Designing a nanobody against a KEOPS complex subunit

How does a nanobody hold on to a site that is part strand and part helix? A strand offers backbone hydrogen bonds that demand close alignment, and here it bears charged arginines, while the helices beside it present oily leucines. The target is a KEOPS complex subunit from an unclassified Candidatus Bathyarchaeota archaeon, or possibly one domain of that protein. Every structure here, and every verdict on whether binding rises, falls or holds, comes from computation rather than measurement.

Target sequence: MAEARIRLTYEDEATARAVHEAISPDNYQAPEGIDVEAEREGAMLRIRVKTRRLRSLLPTLDDLLACVQAAERALEAVEGRKI

Starting nanobody: DVQLVESGGGLVQAGGSLRVSCAASGRSVSDYNNGWFRQAPGKEREFVAAIYMLGDRTYYADSVKGRFTISRDSAKNTVYLQMNSLKPEDTAVYYCAAGLTFVINGPIRDSDFDYWGQGTQVTVSS

Folding the sequences together gives this model.
């Protein structure tokens, strides 16, 4: 069992909340044998990735971080159109 | 489950260079993010440099950028810190660290590392 952690700090809670939702089980499907857990405290997001094999860890982290980046870009586009 | 032993510390004159090494056993250095921290007498331990898994991202404290280089050699299972243009304020015990916490936005902290060596003394004389 291998575990990695990601610590993300944002400028505001709203951004952290939107990213947290984007990587929830409803919006991000982890591969079988991989457990992804995310917790938010204010503007900080902590993600834990557990896998049975170390070789699966790094590709999973790359995929998860790409998902986070996509959510950040989508949030910027939506917020720029608010009235 | 990795043991870390630092070496290569010593006395060096200001402006000089020194390389400290961190030999790992039990597990490969390639299985971890690796870091260097330092602690001067009476001060908090502070971040110096880190190199993340996959071997291509490095991070440095502002105080050492351009002077220090972190690297690793997987064949020798060793992490290095090359220190150039040394200053008296670089005097400290240097600690090697290993862990699996990735910090994306924000400062790297000693709590982001799980395994630590016992340290090697670097003394820079004026």
């Amino acid at each position: 069992m291998a575990e990695a952690r990601i610590r993300l700090t944002y400028e505001d809670e709203a951004t952290a909340r939107a990213v947290h939702e984007a990587i929830s089980p409803d919006n991000y499907q982890a591969p079988e044998g991989i457990d992804v857990e995310a917790e938010r405290e204010g503007a900080m997001l902590r993600i834990r990735v557990k896998t049975r094999r170390l070789r699966s860890l790094l590709p999973t982290l790359d995929d998860l971080l790409a998902c986070v980046q996509a959510a950040e870009r989508a949030l910027e586009a939506v917020e720029g159109r608010k009235i | 489950d990795v043991q870390l032993v630092e070496s290569g510390g010593g006395l060096v004159q200001a402006g000089g260079s020194l390389r400290v090494s961190c030999a790992a056993s039990g597990r490969s250095v390639s299985d971890y993010n690796n870091g260097w921290f330092r602690q001067a007498p009476g001060k908090e331990r502070e971040f110096v440099a880190a190199i993340y898994m996959l071997g291509d991202r490095t991070y440095y404290a502002d105080s050492v950028k351009g002077r220090f280089t972190i690297s690793r050699d997987s064949a020798k299972n060793t992490v290095y810190l090359q220190m150039n243009s040394l200053k008296p304020e670089d005097t400290a015990v240097y600690y090697c660290a290993a862990g699996l916490t990735f910090v994306i936005n924000g400062p790297i902290r000693d709590s982001d590392f799980d395994y630590w060596g016992q340290g090697t003394q670097v003394t820079v004389s004026s």

Residues are numbered sequentially along each chain, not by an antibody scheme. In the starting model, the binder's CDR3 loop pairs backbone to backbone with the target strand at Arg5 and Arg7, while CDR2 rests against helical Leu58. Each round mutates the best design so far and is compared with it.

Round 1. Should the binder carry Asp112Trp in CDR3, its affinity is predicted to fall. The aspartate forms a salt bridge with target Arg7, whereas the tryptophan variant has no reliably modelled pose. Trading a complementary charge for a bulky neutral ring is the likely cost, and Asp112 stays.

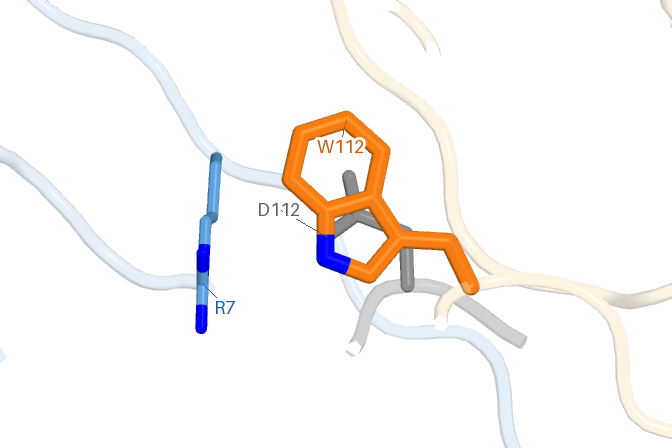
Binder Asp112Trp beside target Arg7, with the old side chain gray, the new one orange and the target blue. In every panel, a dashed line is a polar contact in that particular model; the text goes by what most predictions agree on, which may be fewer bonds.

Round 2. Judged against the best design so far, Asn105His in CDR3 confers greatly improved predicted binding. The asparagine only packs against target Thr9. The histidine pairs its backbone with Thr9, leans on target Tyr10 and hydrogen-bonds to target Glu72, while binder Leu54 now reaches target Leu61. A compact polar ring seems to suit the end of the strand and help extend the pairing. His105 is carried forward.

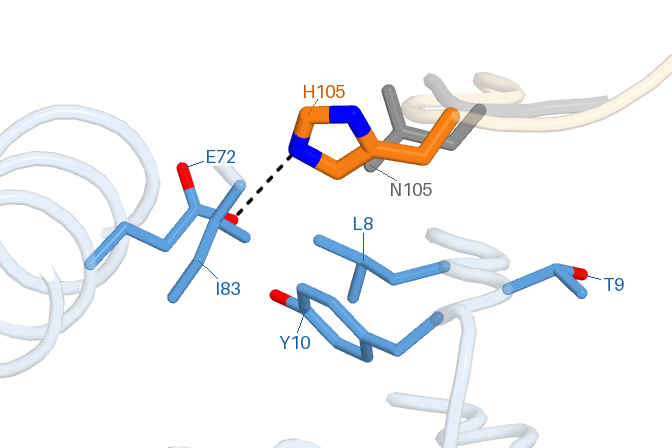
Binder Asn105His with target Leu8, Thr9, Tyr10, Glu72 and Ile83.

Round 3. For the Leu54Phe variant in CDR2, the predicted affinity declines. Binder Leu54 touches both Leu58 and Leu61 of the target. Phenylalanine keeps only Leu58, and neighboring binder Met53 loses its own contact with that residue. A flat ring may nest among these leucines less well than a branched chain, so Leu54 remains.

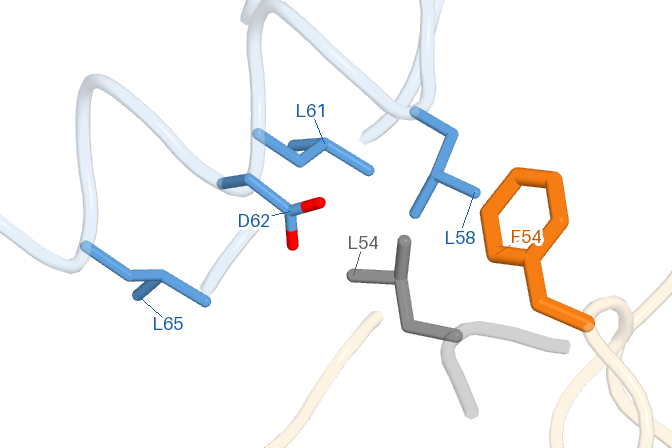
Binder Leu54Phe with target Leu58, Leu61, Asp62 and Leu65.

Round 4. Predicted consequence of His105Tyr in CDR3: much weaker binding. Tyrosine retains the backbone bond to target Thr9, the contact with Tyr10 and a hydrogen bond to Glu72, and adds packing against Leu8 and Glu72. Elsewhere, binder Leu54 slips off target Leu61. The local contacts do not explain so large a loss, though the longer ring may shift how the binder sits. Histidine stays.

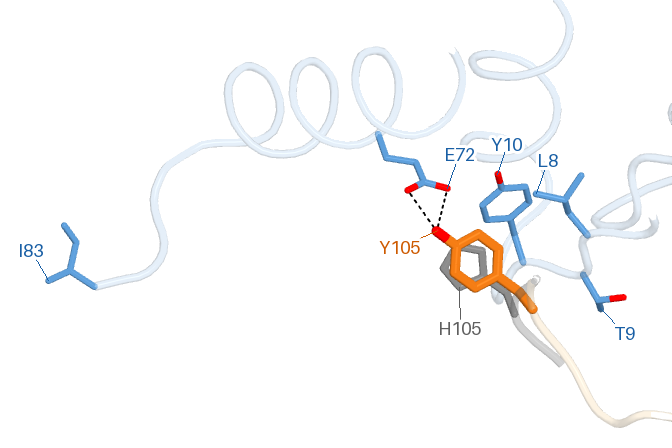
Binder His105Tyr with target Leu8, Thr9, Tyr10, Glu72 and Ile83.

Round 5. Consider Ile104Leu with Ile108Thr, both in CDR3, which together are expected to worsen binding sharply. Binder Ile104 makes backbone bonds to target Arg7 and Thr9 and packs against Leu8 and Leu65, while binder Ile108 merely grazes Arg7. One mutation moves a side-chain branch and the other adds polarity. The pair yields no trustworthy pose, and this round cannot divide the blame. Both are dropped.

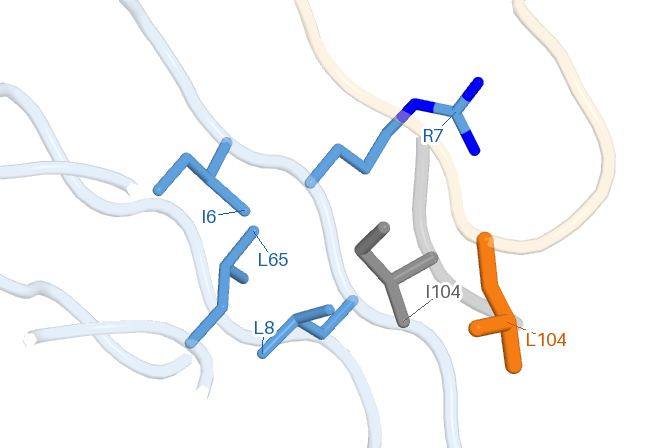
Binder Ile104Leu with target Ile6, Arg7, Leu8 and Leu65.

Round 6. Engineered into the best design so far, Ile104Trp roughly preserves predicted binding. The large ring adds target Ile6 and Leu64 to the isoleucine's Leu8 and Leu65, and binder Phe102 gains target Ala4. However, position 104 loses its backbone bond to Thr9, binder Leu54 leaves target Leu61, and binder Leu100 leaves Ala4. Gains and losses appear to cancel, and the mutation is not adopted.

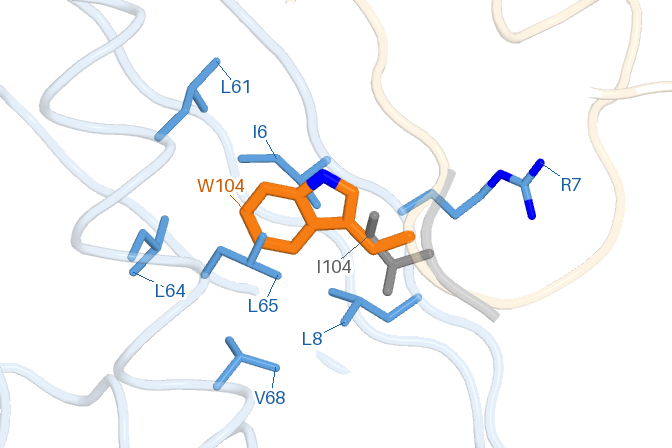
Binder Ile104Trp with target Ile6, Arg7, Leu8, Leu61, Leu64, Leu65 and Val68.

Round 7. Should the binder carry both Pro107Leu and Asp114His in CDR3, its affinity is predicted to fall steeply. Leucine keeps the proline's backbone hydrogen bond to target Arg7, but histidine gives up the aspartate's salt bridge to target Arg5 and finds no lasting partner. Binder Phe102 picks up target Ile6. The lost charge, the lost rigidity of proline, or both could be responsible. Neither mutation is kept.

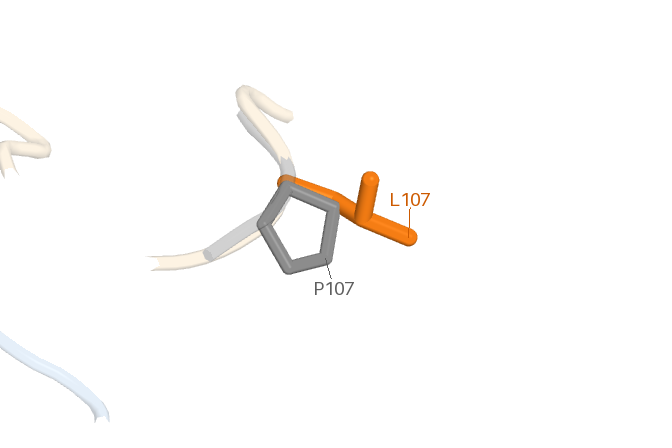
Binder Pro107Leu, with no target residue near enough to be drawn.

Round 8. Judged against the best design so far, Ile104Leu alone confers diminished predicted binding. Leucine keeps target Leu8 and Leu65 and adds Ile6, while binder Met53 gains target Leu54 and binder Phe102 gains target Ala4. The backbone bond from position 104 to Thr9 disappears, as with tryptophan, and leucine may bury too little surface to compensate. The loss is milder than in round 5, suggesting that Ile108Thr contributed there. Ile104 stays.

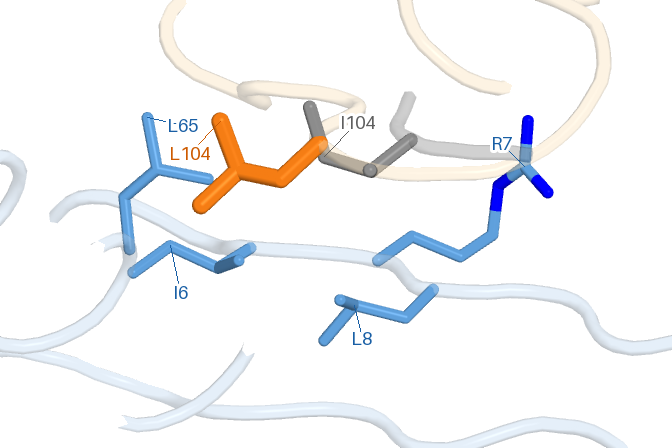
Binder Ile104Leu with target Ile6, Arg7, Leu8 and Leu65.

Round 9. For the Leu54Trp variant in CDR2, the computed affinity declines. Tryptophan keeps the leucine's contacts with target Leu58 and Leu61, reaches Asp62 and Leu65, and hydrogen-bonds to Asp62. These additions do not account for a decline. Since phenylalanine also fares worse, the position seems to prefer a smaller aliphatic side chain, and leucine is retained.

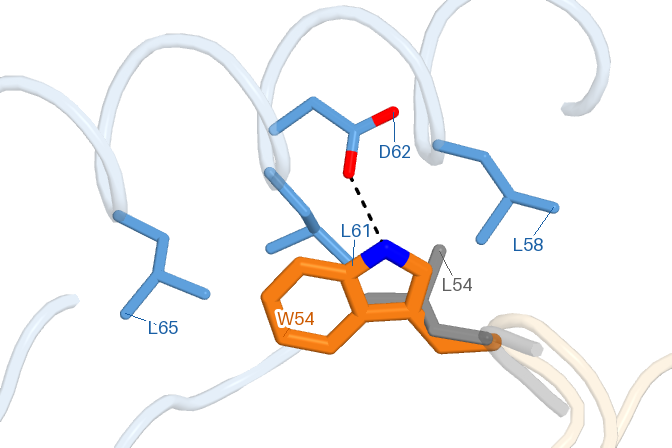
Binder Leu54Trp with target Leu58, Leu61, Asp62 and Leu65.

Round 10. Predicted consequence of Gly106Glu in CDR3: greatly weakened binding. The glycine only brushes target Thr9. Glutamate packs against Arg7 and Thr9, forming a salt bridge to the first and a hydrogen bond to the second. Such favorable contacts leave the result unexplained, but the loop may need a backbone shape here that glycine adopts most easily. Gly106 remains.

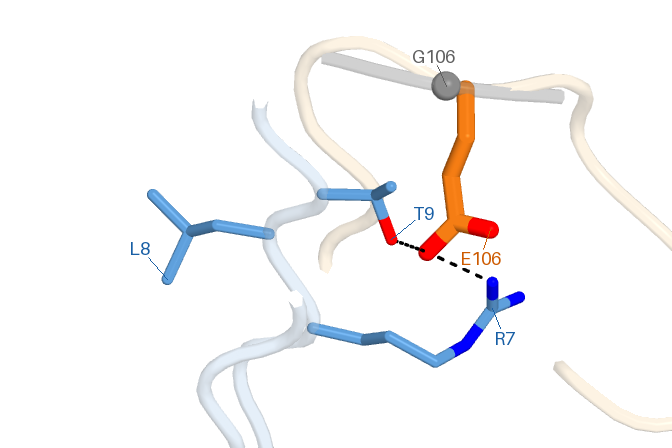
Binder Gly106Glu with target Arg7, Leu8 and Thr9.

Round 11. Consider Met53Tyr in CDR2, which is expected to worsen binding considerably. Both side chains pack against target Leu58, so the contacts give no clear reason. A flexible methionine may adapt to the helix surface better than a stiff ring with a polar tip. The mutation is discarded.

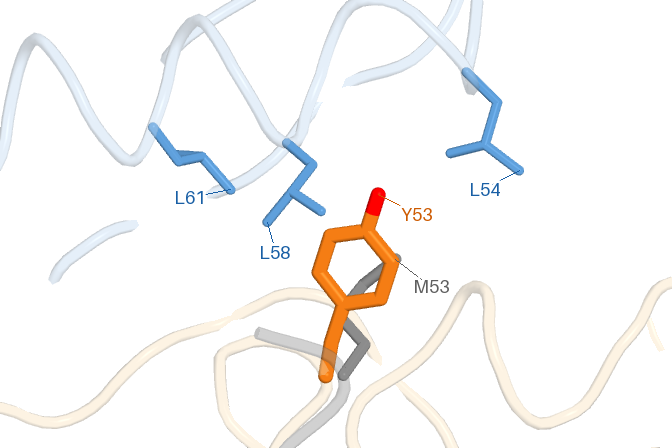
Binder Met53Tyr with target Leu54, Leu58 and Leu61.

Round 12. Engineered together into CDR3, Leu100Ile and Ile104Trp tighten predicted binding. Position 100 keeps its backbone bond to target Arg5 and shifts its packing from Ala4 to Glu3 and Arg5. Trp104 gives up the backbone bond to Thr9 but spans target Ile6, Leu8, Leu61, Leu64 and Leu65, bridging strand and helix. Binder Phe102 gains Ala4, and binder His105 gains target Ile83 while losing its hydrogen bond to Glu72. In CDR2, Met53 loses target Leu58 and Leu54 loses target Leu61.

Tryptophan alone was neutral, so Ile100 appears to tip the balance, perhaps because beta-branched residues favor strand geometry. Whether it would help without Trp104 is untested. Both are carried forward.

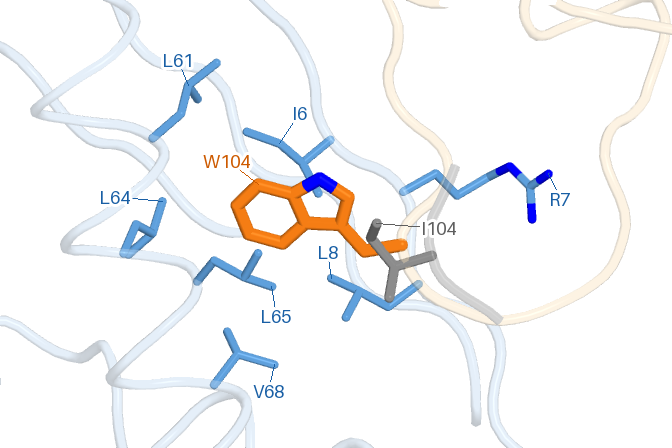
Binder Ile104Trp with target Ile6, Arg7, Leu8, Leu61, Leu64, Leu65 and Val68.

Round 13. Should the binder now carry His105Leu, its affinity is predicted to fall. The histidine packs against target Leu8, Tyr10 and Ile83. Leucine keeps the first two and the backbone bond to Thr9, and packs against Thr9 too, but misses Ile83. A small flat ring probably fits this spot better than a branched hydrocarbon. His105 stays.

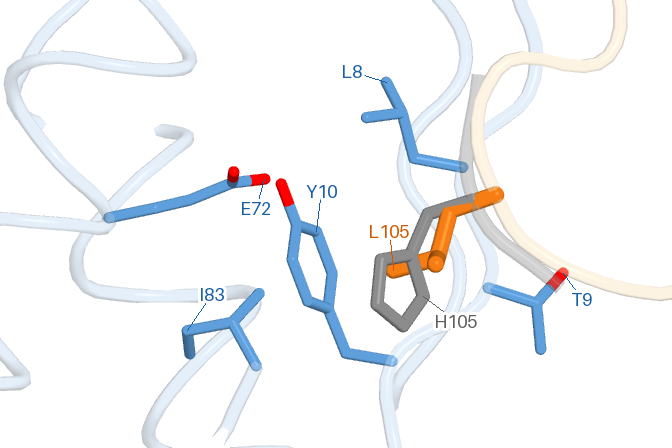
Binder His105Leu with target Leu8, Thr9, Tyr10, Glu72 and Ile83.

Round 14. Judged against the best design so far, which now contains Trp104, His105Tyr confers greatly diminished predicted binding. Tyrosine keeps target Leu8, Tyr10 and the backbone bond to Thr9, but exchanges Ile83 for packing and a hydrogen bond with Glu72. As in round 4, bonding to Glu72 is not enough, which suggests that ring size and fit matter more. Histidine is retained.

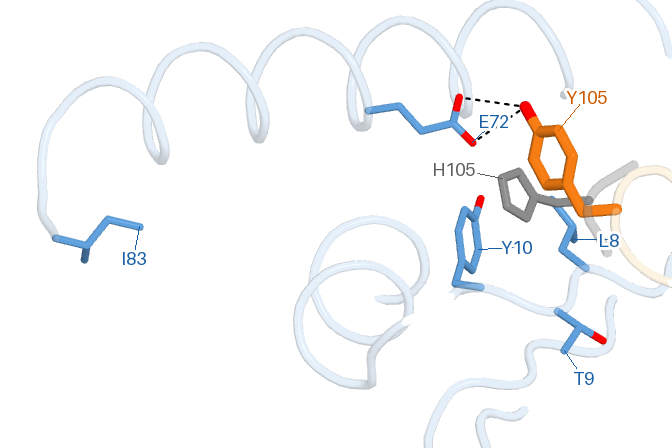
Binder His105Tyr with target Leu8, Thr9, Tyr10, Glu72 and Ile83.

Round 15. For the Gly106Tyr variant in CDR3, the predicted affinity declines sharply. Glycine makes only a glancing contact with target Thr9, yet with tyrosine the complex cannot be modelled with confidence. Two very different side chains have now proved costly here, supporting the idea that the loop needs glycine's flexibility or small size. Gly106 stays.

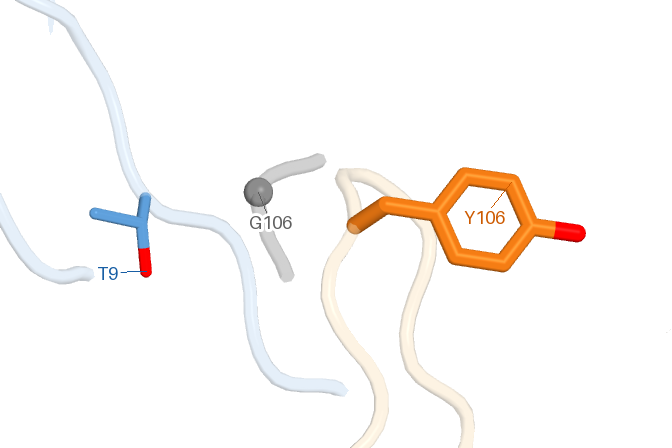
Binder Gly106Tyr beside target Thr9.

Round 16. Predicted consequence of Arg109Leu in CDR3: strengthened binding. The binder's arginine sits close to target Arg7, placing two positive charges together. Leucine packs against Arg7 instead. The gain probably comes from relieving that repulsion and offering a nonpolar surface to the hydrocarbon stem of Arg7. Leu109 is carried forward.

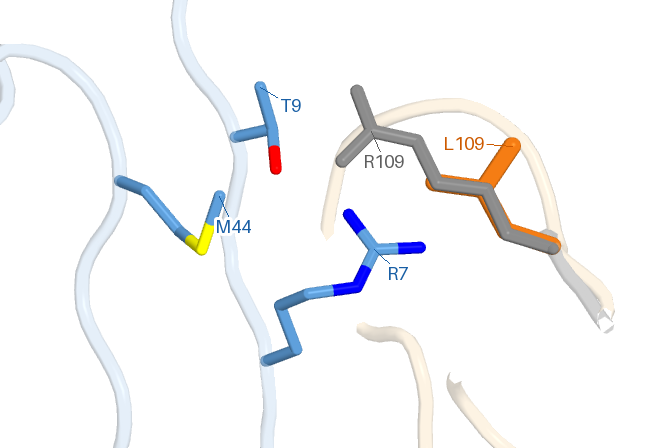
Binder Arg109Leu with target Arg7, Thr9 and Met44.

Round 17. Consider Asp110Val in CDR3, which is expected to leave binding about where it is. Neither aspartate nor valine makes a persistent contact with the target, which probably explains why removing this charge matters so little. Asp110 is left in place.

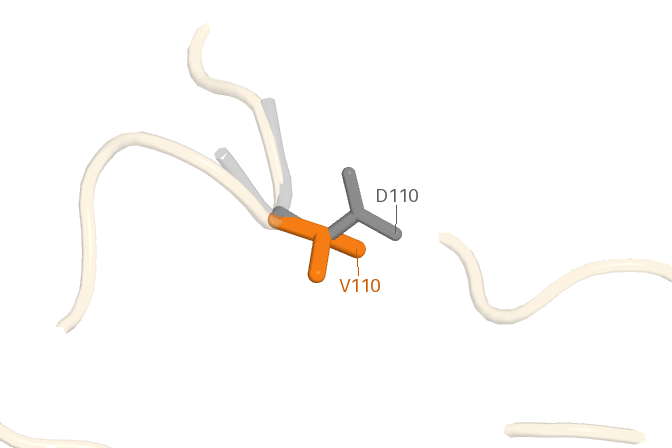
Binder Asp110Val, with no target residue near enough to be drawn.

Round 18. Engineered together into CDR3, Pro107Trp and Asp112Tyr greatly loosen predicted binding. Both original residues engage target Arg7, the proline through a backbone hydrogen bond and the aspartate through a salt bridge. With the two aromatic rings, no dependable pose emerges. Losing the acid fits round 1, but the proline's share cannot be separated out. Both mutations are dropped.

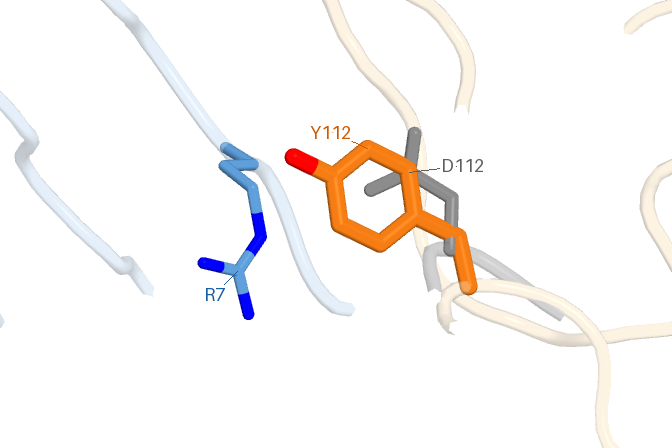
Binder Asp112Tyr beside target Arg7.

Round 19. Should the binder carry Thr101Leu and Trp104Tyr in CDR3, its affinity is predicted to fall steeply. Binder Thr101 packs against target Arg5, and Trp104 covers target Ile6, Leu8, Leu61, Leu64, Leu65 and Val68 while its backbone bonds to Arg7. The variant's placement is too uncertain to read contacts from. Losing a strand-favoring threonine could hurt, as could bringing a hydroxyl into the oily patch. Neither mutation is kept.

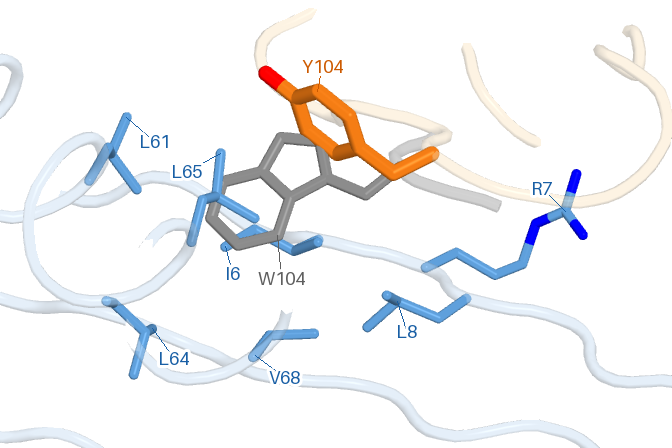
Binder Trp104Tyr with target Ile6, Arg7, Leu8, Leu61, Leu64, Leu65 and Val68.

The best design overall comes from round 16 and carries Leu100Ile, Ile104Trp, Asn105His and Arg109Leu. It is predicted to bind far better than the starting nanobody, with a confidently modelled interface.

Final nanobody: DVQLVESGGGLVQAGGSLRVSCAASGRSVSDYNNGWFRQAPGKEREFVAAIYMLGDRTYYADSVKGRFTISRDSAKNTVYLQMNSLKPEDTAVYYCAAGITFVWHGPILDSDFDYWGQGTQVTVSS

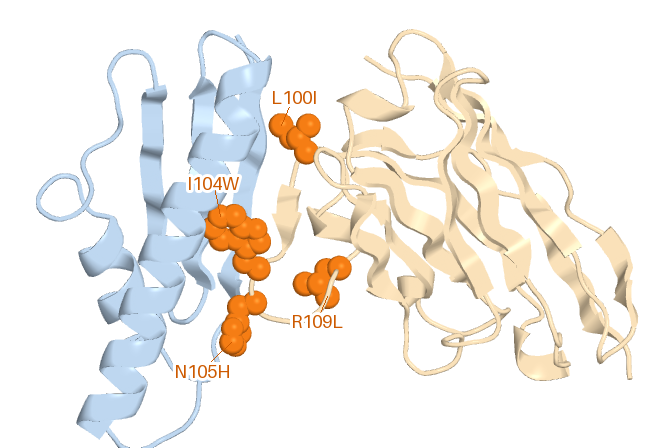
The whole final complex, with the target pale blue, the binder pale orange and the side chains that differ from the start as orange spheres.

For this target, the predictions favor a CDR3 whose positions 100 to 105 run along the strand, making backbone bonds to target Arg5, Arg7 and Thr9. Binder Phe102 and Trp104 supply large hydrophobic side chains between strand and helix, with the tryptophan paying off when paired with Ile100. At 105 the preference is for histidine's compact ring, set against target Leu8, Tyr10 and Ile83.

Around target Arg7, the predictions favor an acid at binder position 112 and nonpolar packing from Val103 and Leu109. Glycine is preferred at 106, and Pro107 is prudent to keep, although it was only changed alongside other residues. In CDR2, methionine at 53 and leucine at 54 are favored, the latter resting on target Leu57 and Leu58.

The changes to avoid, by these predictions, are a positive charge beside target Arg7, loss of the Asp112 salt bridge, aromatic rings at binder positions 53 and 54, leucine at 104, tyrosine or leucine at 105, and bulk at 106. Extra contacts appear to help only when the loop still fits the strand.